# Shaping a nanobody against archaeal elongation factor 1-beta

Our target is elongation factor 1-beta from Archaea, or possibly one domain of it: MGQIVAAYDLMPESTEVNLEAVVKKIRGIVPKGVQVLDHKILPVAFGLKKINIGFSINDENETAGSDLENALSSLPGIENIECVSSTLL

Our starting binder is a nanobody of 122 residues: EVQLVESGGGVVQPGGSLRLSCAASGFTFSTWSLYWYRQAAGIERELIASIKSDGTTDYVDSVKGRFTISRDNSENTMYLQMNSLRAEDTGLYYCASSDGGDPDSDKIRFYWGQGTLVTVSS

In silico complex, binder last:
Amino acid sequence: MGQIVAAYDLMPESTEVNLEAVVKKIRGIVPKGVQVLDHKILPVAFGLKKINIGFSINDENETAGSDLENALSSLPGIENIECVSSTLL
Amino acid sequence: EVQLVESGGGVVQPGGSLRLSCAASGFTFSTWSLYWYRQAAGIERELIASIKSDGTTDYVDSVKGRFTISRDNSENTMYLQMNSLRAEDTGLYYCASSDGGDPDSDKIRFYWGQGTLVTVSS
């Protein structure tokens, strides 16, 4: 029983993807038990940027984390997602 | 070292008010996002209010209109003004912060306080 704070890197498929628009869409697709915390738009290489975004995840459901990853993987314009930190509260 | 210390919790009657404080140190307060979480007995800790470095606030529906989050960058302190308190507001209140507004950071990091207890009972 606990709450997880996790951060994900979301890699866009191209430099043409509007990353702030993607972040806005995330707020509408997060599953039950997940709240959006904060985000950064960070440079990666060759003009490409990524989204680094934090979530608070209610772990009692045991499926909230996988539902979140499925939702993030389905975002238009996002090529790859990676959990880069995870802390159990 | 990042430190967040909550204070201002106590016992209050329904309909009453409390103001919580979160004293912060160890980071550039003005550029960071700040949060209040609460945890009632037997349930998970939940985010209830946030305030970004640009002053943008957000609230969950259950506290909207009754609670106000604010920050005083000159005092490195975040506040939660809680009005029209109800029994269901009873719980442990935590402040938290993230470095989302810090341009020198290479990723978001989150930090947590120890909590301050609020009891709403008649």

The site lies mostly on the target's beta strands. One stretch presents Leu37, Asp38, His39, Lys40 and Leu42, mixing hydrophobic and charged side chains. Other strands contribute Val5, Asn52, Ile53, Gly54 and Ser56, while Glu60 and Leu89 sit in loops and Arg27 in a helix.

Every structure and every change in binding here is computed, not measured, and reflects how a predictive model rates each variant's interface. We compare each variant with the parent sequence, meaning the best design so far. Numbering runs sequentially along each chain and follows no antibody scheme.

## The CDR1 and CDR3 loops

We begin in the binder's CDR1 with W32Y, which scores above the starting design. With Trp32, the nanobody cannot be placed on the target with confidence, and Tyr32 makes no consistent contact with it, so the contacts do not explain the gain. Perhaps the smaller ring helps the loop settle. W32Y becomes part of the parent sequence.

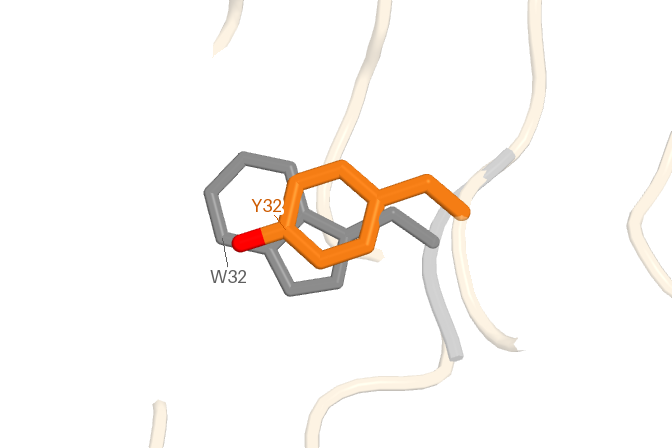
In this close-up of W32Y, the old side chain is gray and the new one orange, and no target residue, otherwise blue, is near enough to draw. Here and below, any dashes link polar atoms that lie close in one sampled model; the text follows the consensus of the predictions, so the two can differ.

F110I, in CDR3, ranks far worse than the parent sequence. The binder's Phe110 rests against the target's Val5 and Leu37, and with isoleucine there is no longer a reliable pose. Both side chains are hydrophobic, so that property alone seems insufficient. A broad, flat ring probably covers this patch in a way that a shorter, branched chain cannot. We keep Phe110.

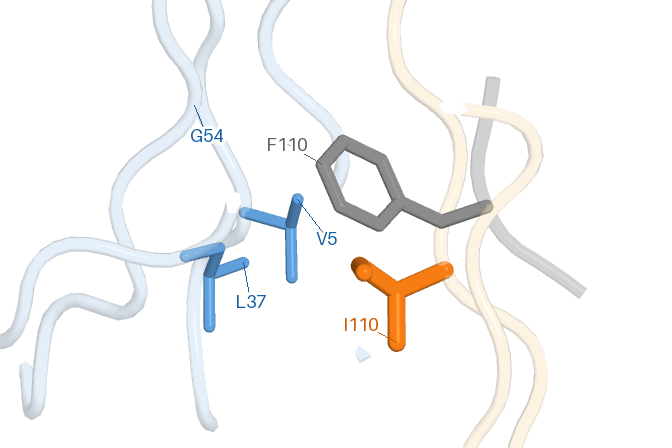
F110I is shown with the target's Val5, Leu37 and Gly54.

In the same loop, D106I is predicted to be tolerated, ranking about level with the parent sequence. Aspartate only grazes the target's Leu42, and so does isoleucine. Elsewhere, the binder's Glu44 stops packing against the target's Glu60. A hydrophobic side chain presumably gains little where so little of it meets the target, and the edit is not carried forward.

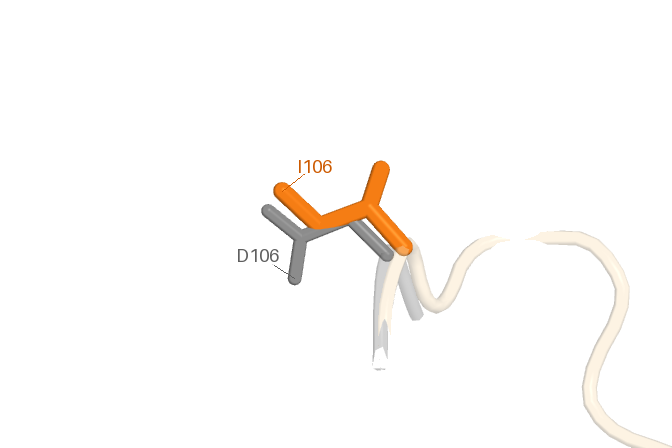
D106I appears with no target residue close enough to draw.

S98Y, also in CDR3, scores below the parent sequence. The small hydroxyl side chain of the binder's Ser98 hydrogen-bonds to the target's Asp38, whereas the tyrosine variant has no dependable placement. Tyrosine has a hydroxyl too, but carries it at the far end of a large ring, which likely overshoots the partner and crowds the interface. Serine stays.

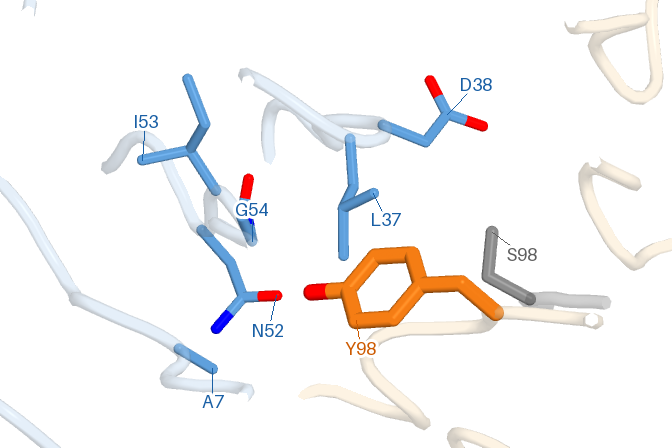
S98Y is drawn among target residues including Leu37, Asp38, Asn52 and Gly54.

Back in CDR1, S33D is predicted to be damaging. The binder's Ser33 also hydrogen-bonds to the target's Asp38, and after the edit the pose becomes uncertain. We have exchanged a hydrogen-bond donor for a negative charge beside another negative charge, so a lost bond and repulsion are plausible causes. We retain Ser33.

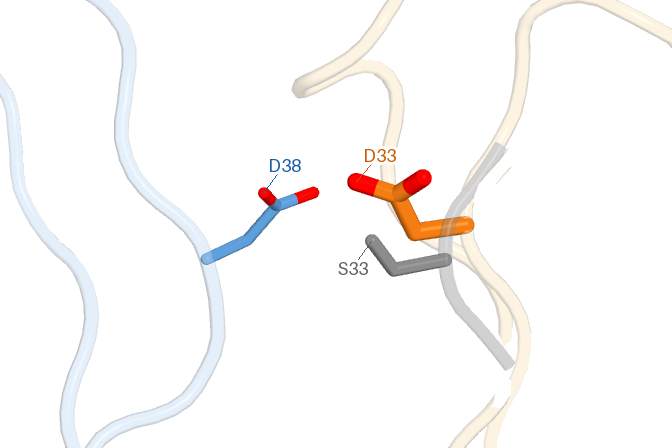
S33D is shown beside the target's Asp38.

## CDR3 along the target's strands

The CDR3 edit I108L ranks better than the parent sequence. The binder's Ile108 packs against the target's Asp38, His39, Lys40, Asn52 and Ile53, with a backbone hydrogen bond to Asn52. Leucine keeps that bond and the packing on Asp38 and Ile53. Meanwhile, the binder's Ser98 gains packing on the target's Asp38, and its Glu44 loses contact with the target's Glu60.

Notice that the edited residue has not gained partners. Leucine branches farther from the backbone than isoleucine does, which may let the surrounding loop sit more comfortably. We carry W32Y + I108L forward.

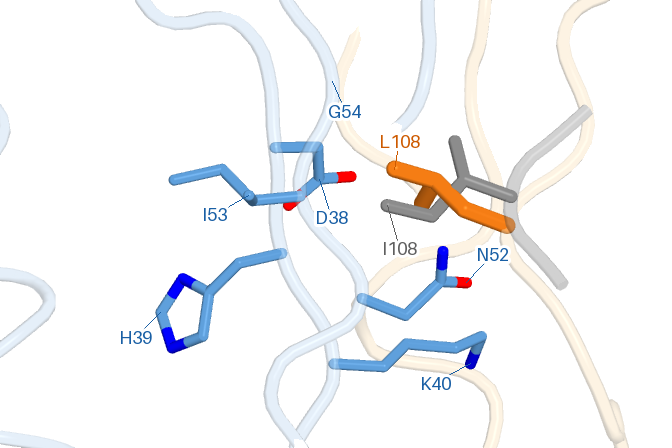
I108L is shown with the target's Asp38, His39, Lys40, Asn52, Ile53 and Gly54.

D99N, in CDR3, is predicted to be advantageous. Both aspartate and asparagine make a backbone hydrogen bond to the target's Lys40, and the variant adds a hydrogen bond from the binder's Ser105 to that lysine. You might expect a negative charge to be useful near lysine, but Asp99 shows no salt bridge to it. The neutral amide may instead favor a better loop arrangement. The parent sequence now carries W32Y + D99N + I108L.

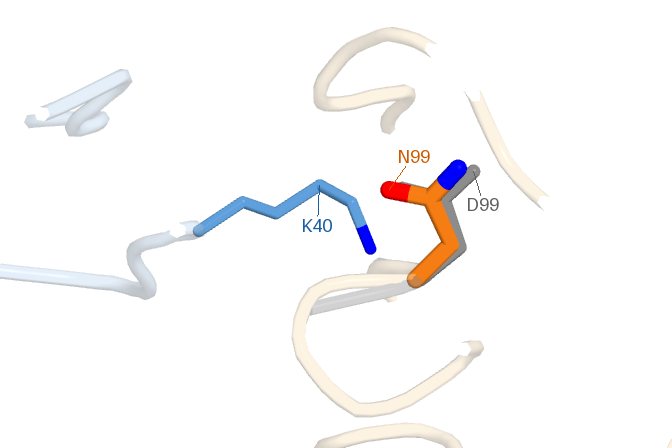
D99N appears alongside the target's Lys40.

Farther along CDR3, S105R scores about the same as the parent sequence. Serine's hydrogen bond to the target's Lys40 gives way to arginine packing on the target's Pro43. Lys40 then changes partners on the binder: it loses backbone hydrogen bonds with Asn99 and Gly100, gains them with Asp104 and Asp106, and forms a salt bridge with Asp104. Gains and losses appear to cancel, and we stay with Ser105.

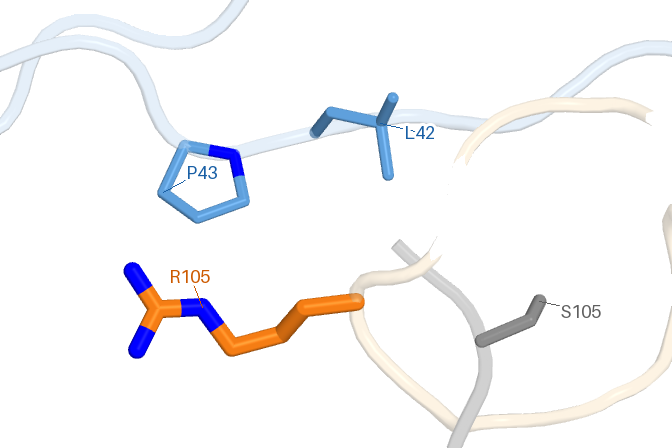
S105R is shown near the target's Leu42 and Pro43, with the old binder laid onto the new pose.

With G100D, in CDR3, the design scores far below the parent sequence. The binder's Gly100 makes backbone hydrogen bonds to the target's Asp38 and Lys40, and the variant cannot be confidently positioned. Glycine can approach a strand closely and adopt backbone angles that other residues resist. Aspartate may interfere with either ability, while also bringing like charge toward Asp38. We keep glycine.

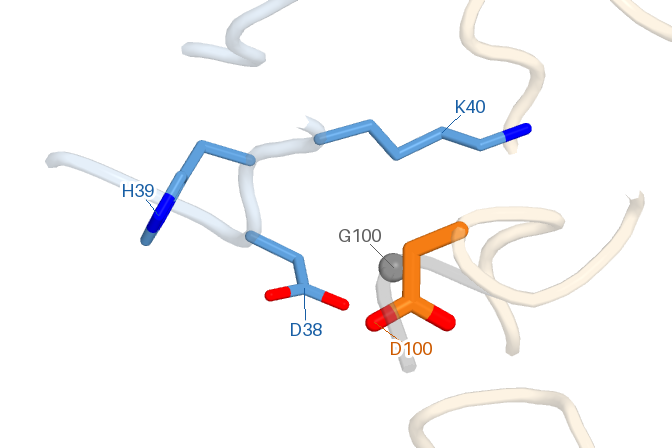
G100D is drawn with the target's Asp38, His39 and Lys40.

At the same position, G100N ranks far worse than the parent sequence. Again, a pose with backbone bonds to the target's Asp38 and Lys40 gives way to an uncertain one. Because asparagine is neutral, charge alone cannot account for both results. The likelier requirement is glycine's small size or conformational freedom, and Gly100 remains.

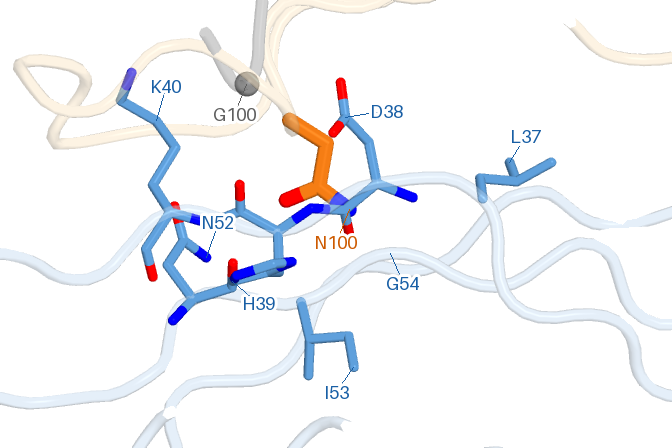
G100N is laid onto the earlier design's pose, near target residues including Asp38, His39 and Lys40.

S98K is predicted to be severely damaging. In the parent sequence, Ser98 both hydrogen-bonds to and packs against the target's Asp38, but with lysine no trustworthy pose emerges. An opposite charge can help only if the side chain has room to reach it. Taken with the tyrosine variant, this suggests a tight space suited to a small residue, so we keep serine.

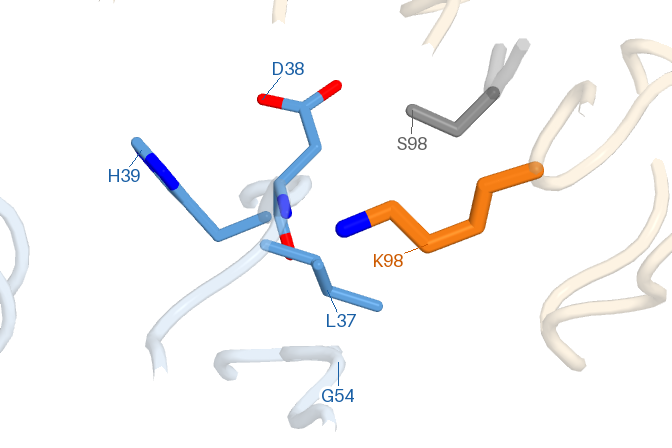
S98K is shown with the target's Leu37, Asp38, His39 and Gly54.

## The surface around the target's Leu37 and Lys40

In CDR1, Y35F ranks worse than the parent sequence. The binder's Tyr35 lies against the target's Leu37 and hydrogen-bonds to its backbone. Phenylalanine preserves the packing but loses the bond. Since only the hydroxyl is removed, this is a fairly clean indication that the bond contributes to predicted binding. Tyrosine stays.

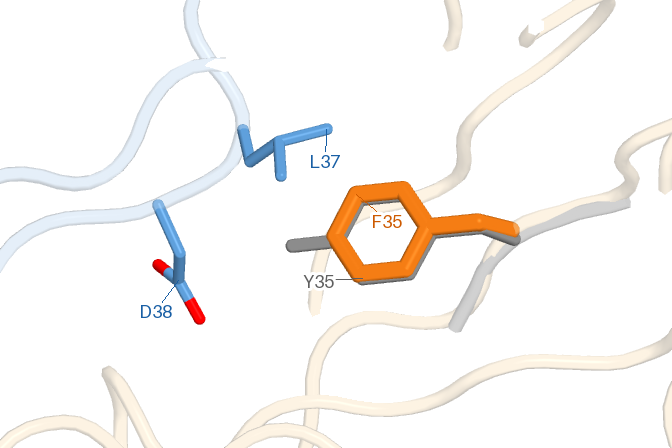
Y35F appears beside the target's Leu37 and Asp38.

L108Y, in CDR3, scores below the parent sequence. In the current parent sequence, Leu108 touches the target's Asp38, His39, Lys40, Asn52 and Ile53 and makes a backbone hydrogen bond to Asn52. Tyrosine instead packs on the target's Ala7 and Gly54 and hydrogen-bonds to Asp38.

The effects spread. The target's Asp38 gains packing from the binder's Ser33 and a hydrogen bond from Tyr35, but loses packing from Ser98. The binder's Arg45 gains a backbone bond to the target's Gln3, while its Tyr35 and Gly100 lose their bonds to the target's Leu37 and Lys40, respectively. The large ring seems to push the interface into a less favorable arrangement, and we keep leucine.

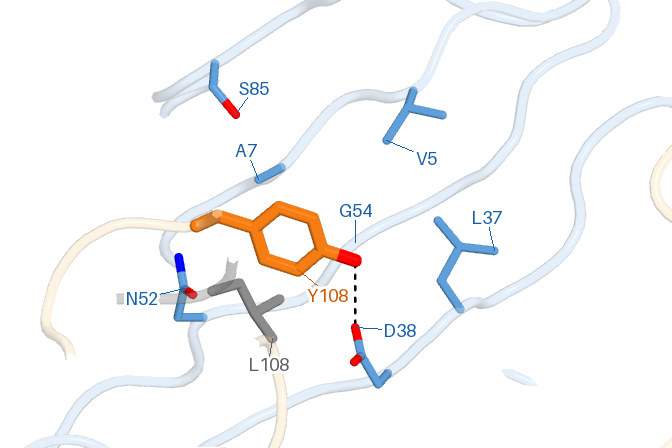
L108Y is drawn among target residues including Ala7, Asp38, Asn52 and Gly54.

With L108N, the design ranks far worse than the parent sequence. Where leucine nestles against the target from Asp38 to Lys40 and at Asn52 and Ile53, asparagine leaves the whole placement in doubt. The side chains are similar in size and branching, so polarity is the likely problem: burying an amide is costly without well-placed hydrogen-bond partners. The edit is dropped.

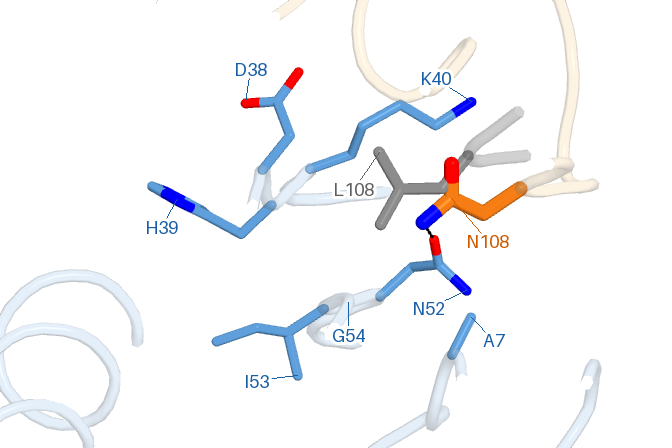
L108N is shown with target residues including Asp38, His39, Lys40, Asn52 and Ile53.

N99G, in CDR3, is predicted to be strongly damaging. The binder's Asn99 makes a backbone hydrogen bond to the target's Lys40, and the glycine variant has no reliable pose. Glycine could in principle make that bond, so the contact alone does not explain the loss. Aspartate and asparagine both support a pose here, suggesting that a side chain helps restrain the loop. Asn99 stays.

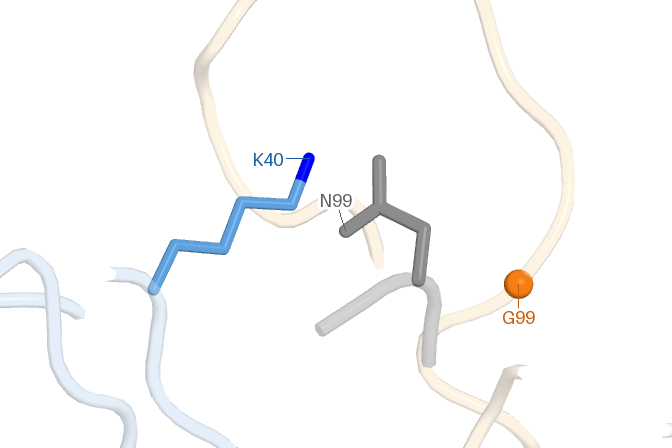
N99G appears with the target's Lys40.

Returning to CDR1, Y35V scores far below the parent sequence. Tyrosine offers the target's Leu37 both packing and a hydrogen bond to its backbone, whereas the valine variant cannot be placed with any assurance. Valine lacks the hydroxyl and is probably too short to replace the ring, which would explain why it costs more than phenylalanine. We retain Tyr35.

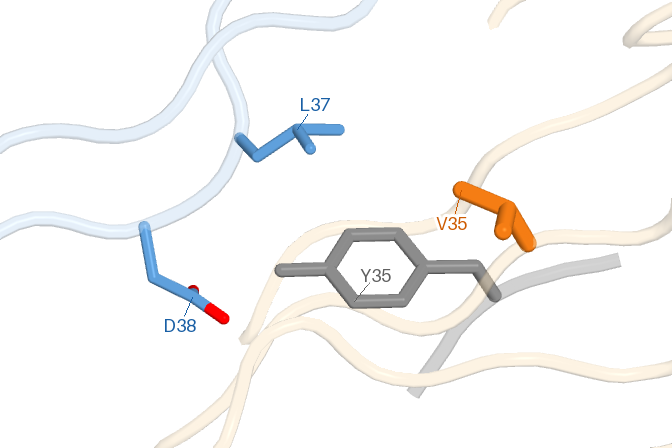
Y35V is drawn with the target's Leu37 and Asp38.

Y35W ranks far worse than the parent sequence. Tryptophan still lies against the target's Leu37, but tyrosine's hydrogen bond to that backbone is gone. Phenylalanine loses the same bond at a smaller cost, so the extra penalty may come from fitting a bulkier ring, although the contacts do not show this directly. The parent sequence is unchanged.

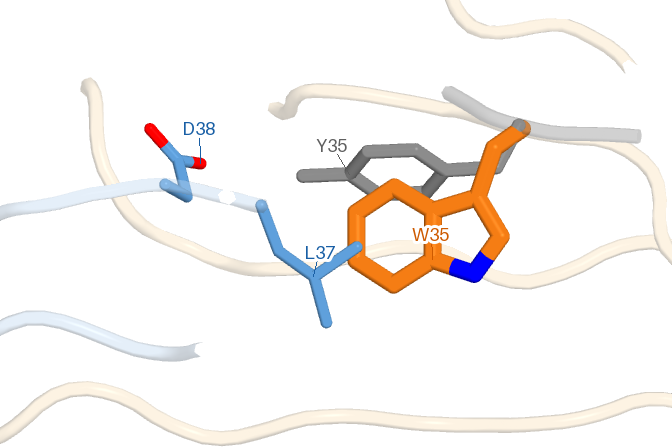
Y35W is shown next to the target's Leu37 and Asp38.

In CDR3, L108V is predicted to be highly damaging. Valine keeps the packing on the target's Asp38, His39, Lys40 and Asn52, and the backbone bond to Asn52, but no longer reaches Ile53. The binder's Tyr35 and Ser105 also lose their hydrogen bonds to the target's Leu37 and Lys40, respectively. A shorter side chain that branches near the backbone may seat the loop differently and disturb contacts elsewhere. We keep Leu108.

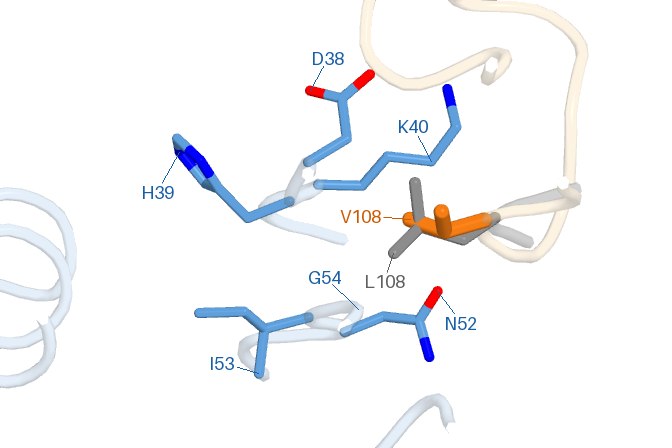
L108V appears with the target's Asp38, His39, Lys40, Asn52, Ile53 and Gly54.

## The whole interface

The best design overall carries W32Y + D99N + I108L and ranks far better than the start, with a confidently predicted interface.

Its sequence is: EVQLVESGGGVVQPGGSLRLSCAASGFTFSTYSLYWYRQAAGIERELIASIKSDGTTDYVDSVKGRFTISRDNSENTMYLQMNSLRAEDTGLYYCASSNGGDPDSDKLRFYWGQGTLVTVSS

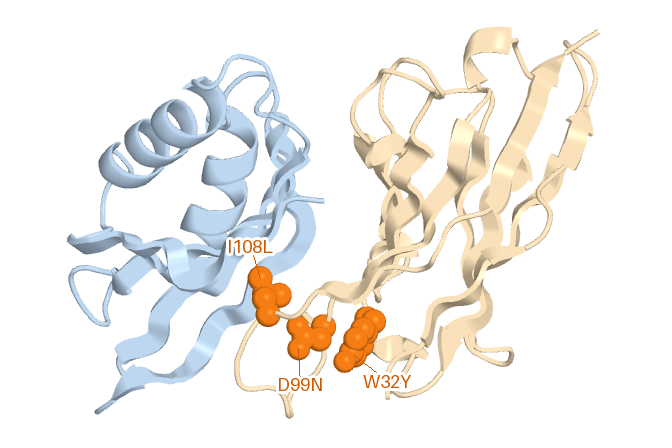
The final complex shows the target in pale blue and the binder in pale orange, with the side chains of W32Y + D99N + I108L as orange spheres.

So what does this target want from a binder? The predictions favor a close fit along its strand from Leu37 to Lys40. For the target's Asp38, they favor small hydrogen-bond donors, the binder's Ser33 and Ser98. For its Lys40, they favor backbone bonds from the binder's Asn99, Gly100 and Asp102, with a neutral amide at position 99 and no side chain at 100. Tyrosine is preferred to tryptophan at binder position 32, apparently indirectly.

Packing depends on shape. The predictions favor leucine at binder position 108, an aromatic ring at 110 over the target's Val5 and Leu37, and tyrosine at 35 for both ring and hydroxyl. The framework adds contacts that no edit tests directly, including Tyr37 bonding to the target's Ser56 and Trp112 resting on its Val5 and Leu89.

Binder positions 105 and 106 each tolerate a very different side chain. Elsewhere on the binder, the predictions advise against negative charge at 33, bulk at 98, glycine at 99, replacing Gly100 or Tyr35, removing the ring at 110, and a shorter, polar or bulkier residue at 108.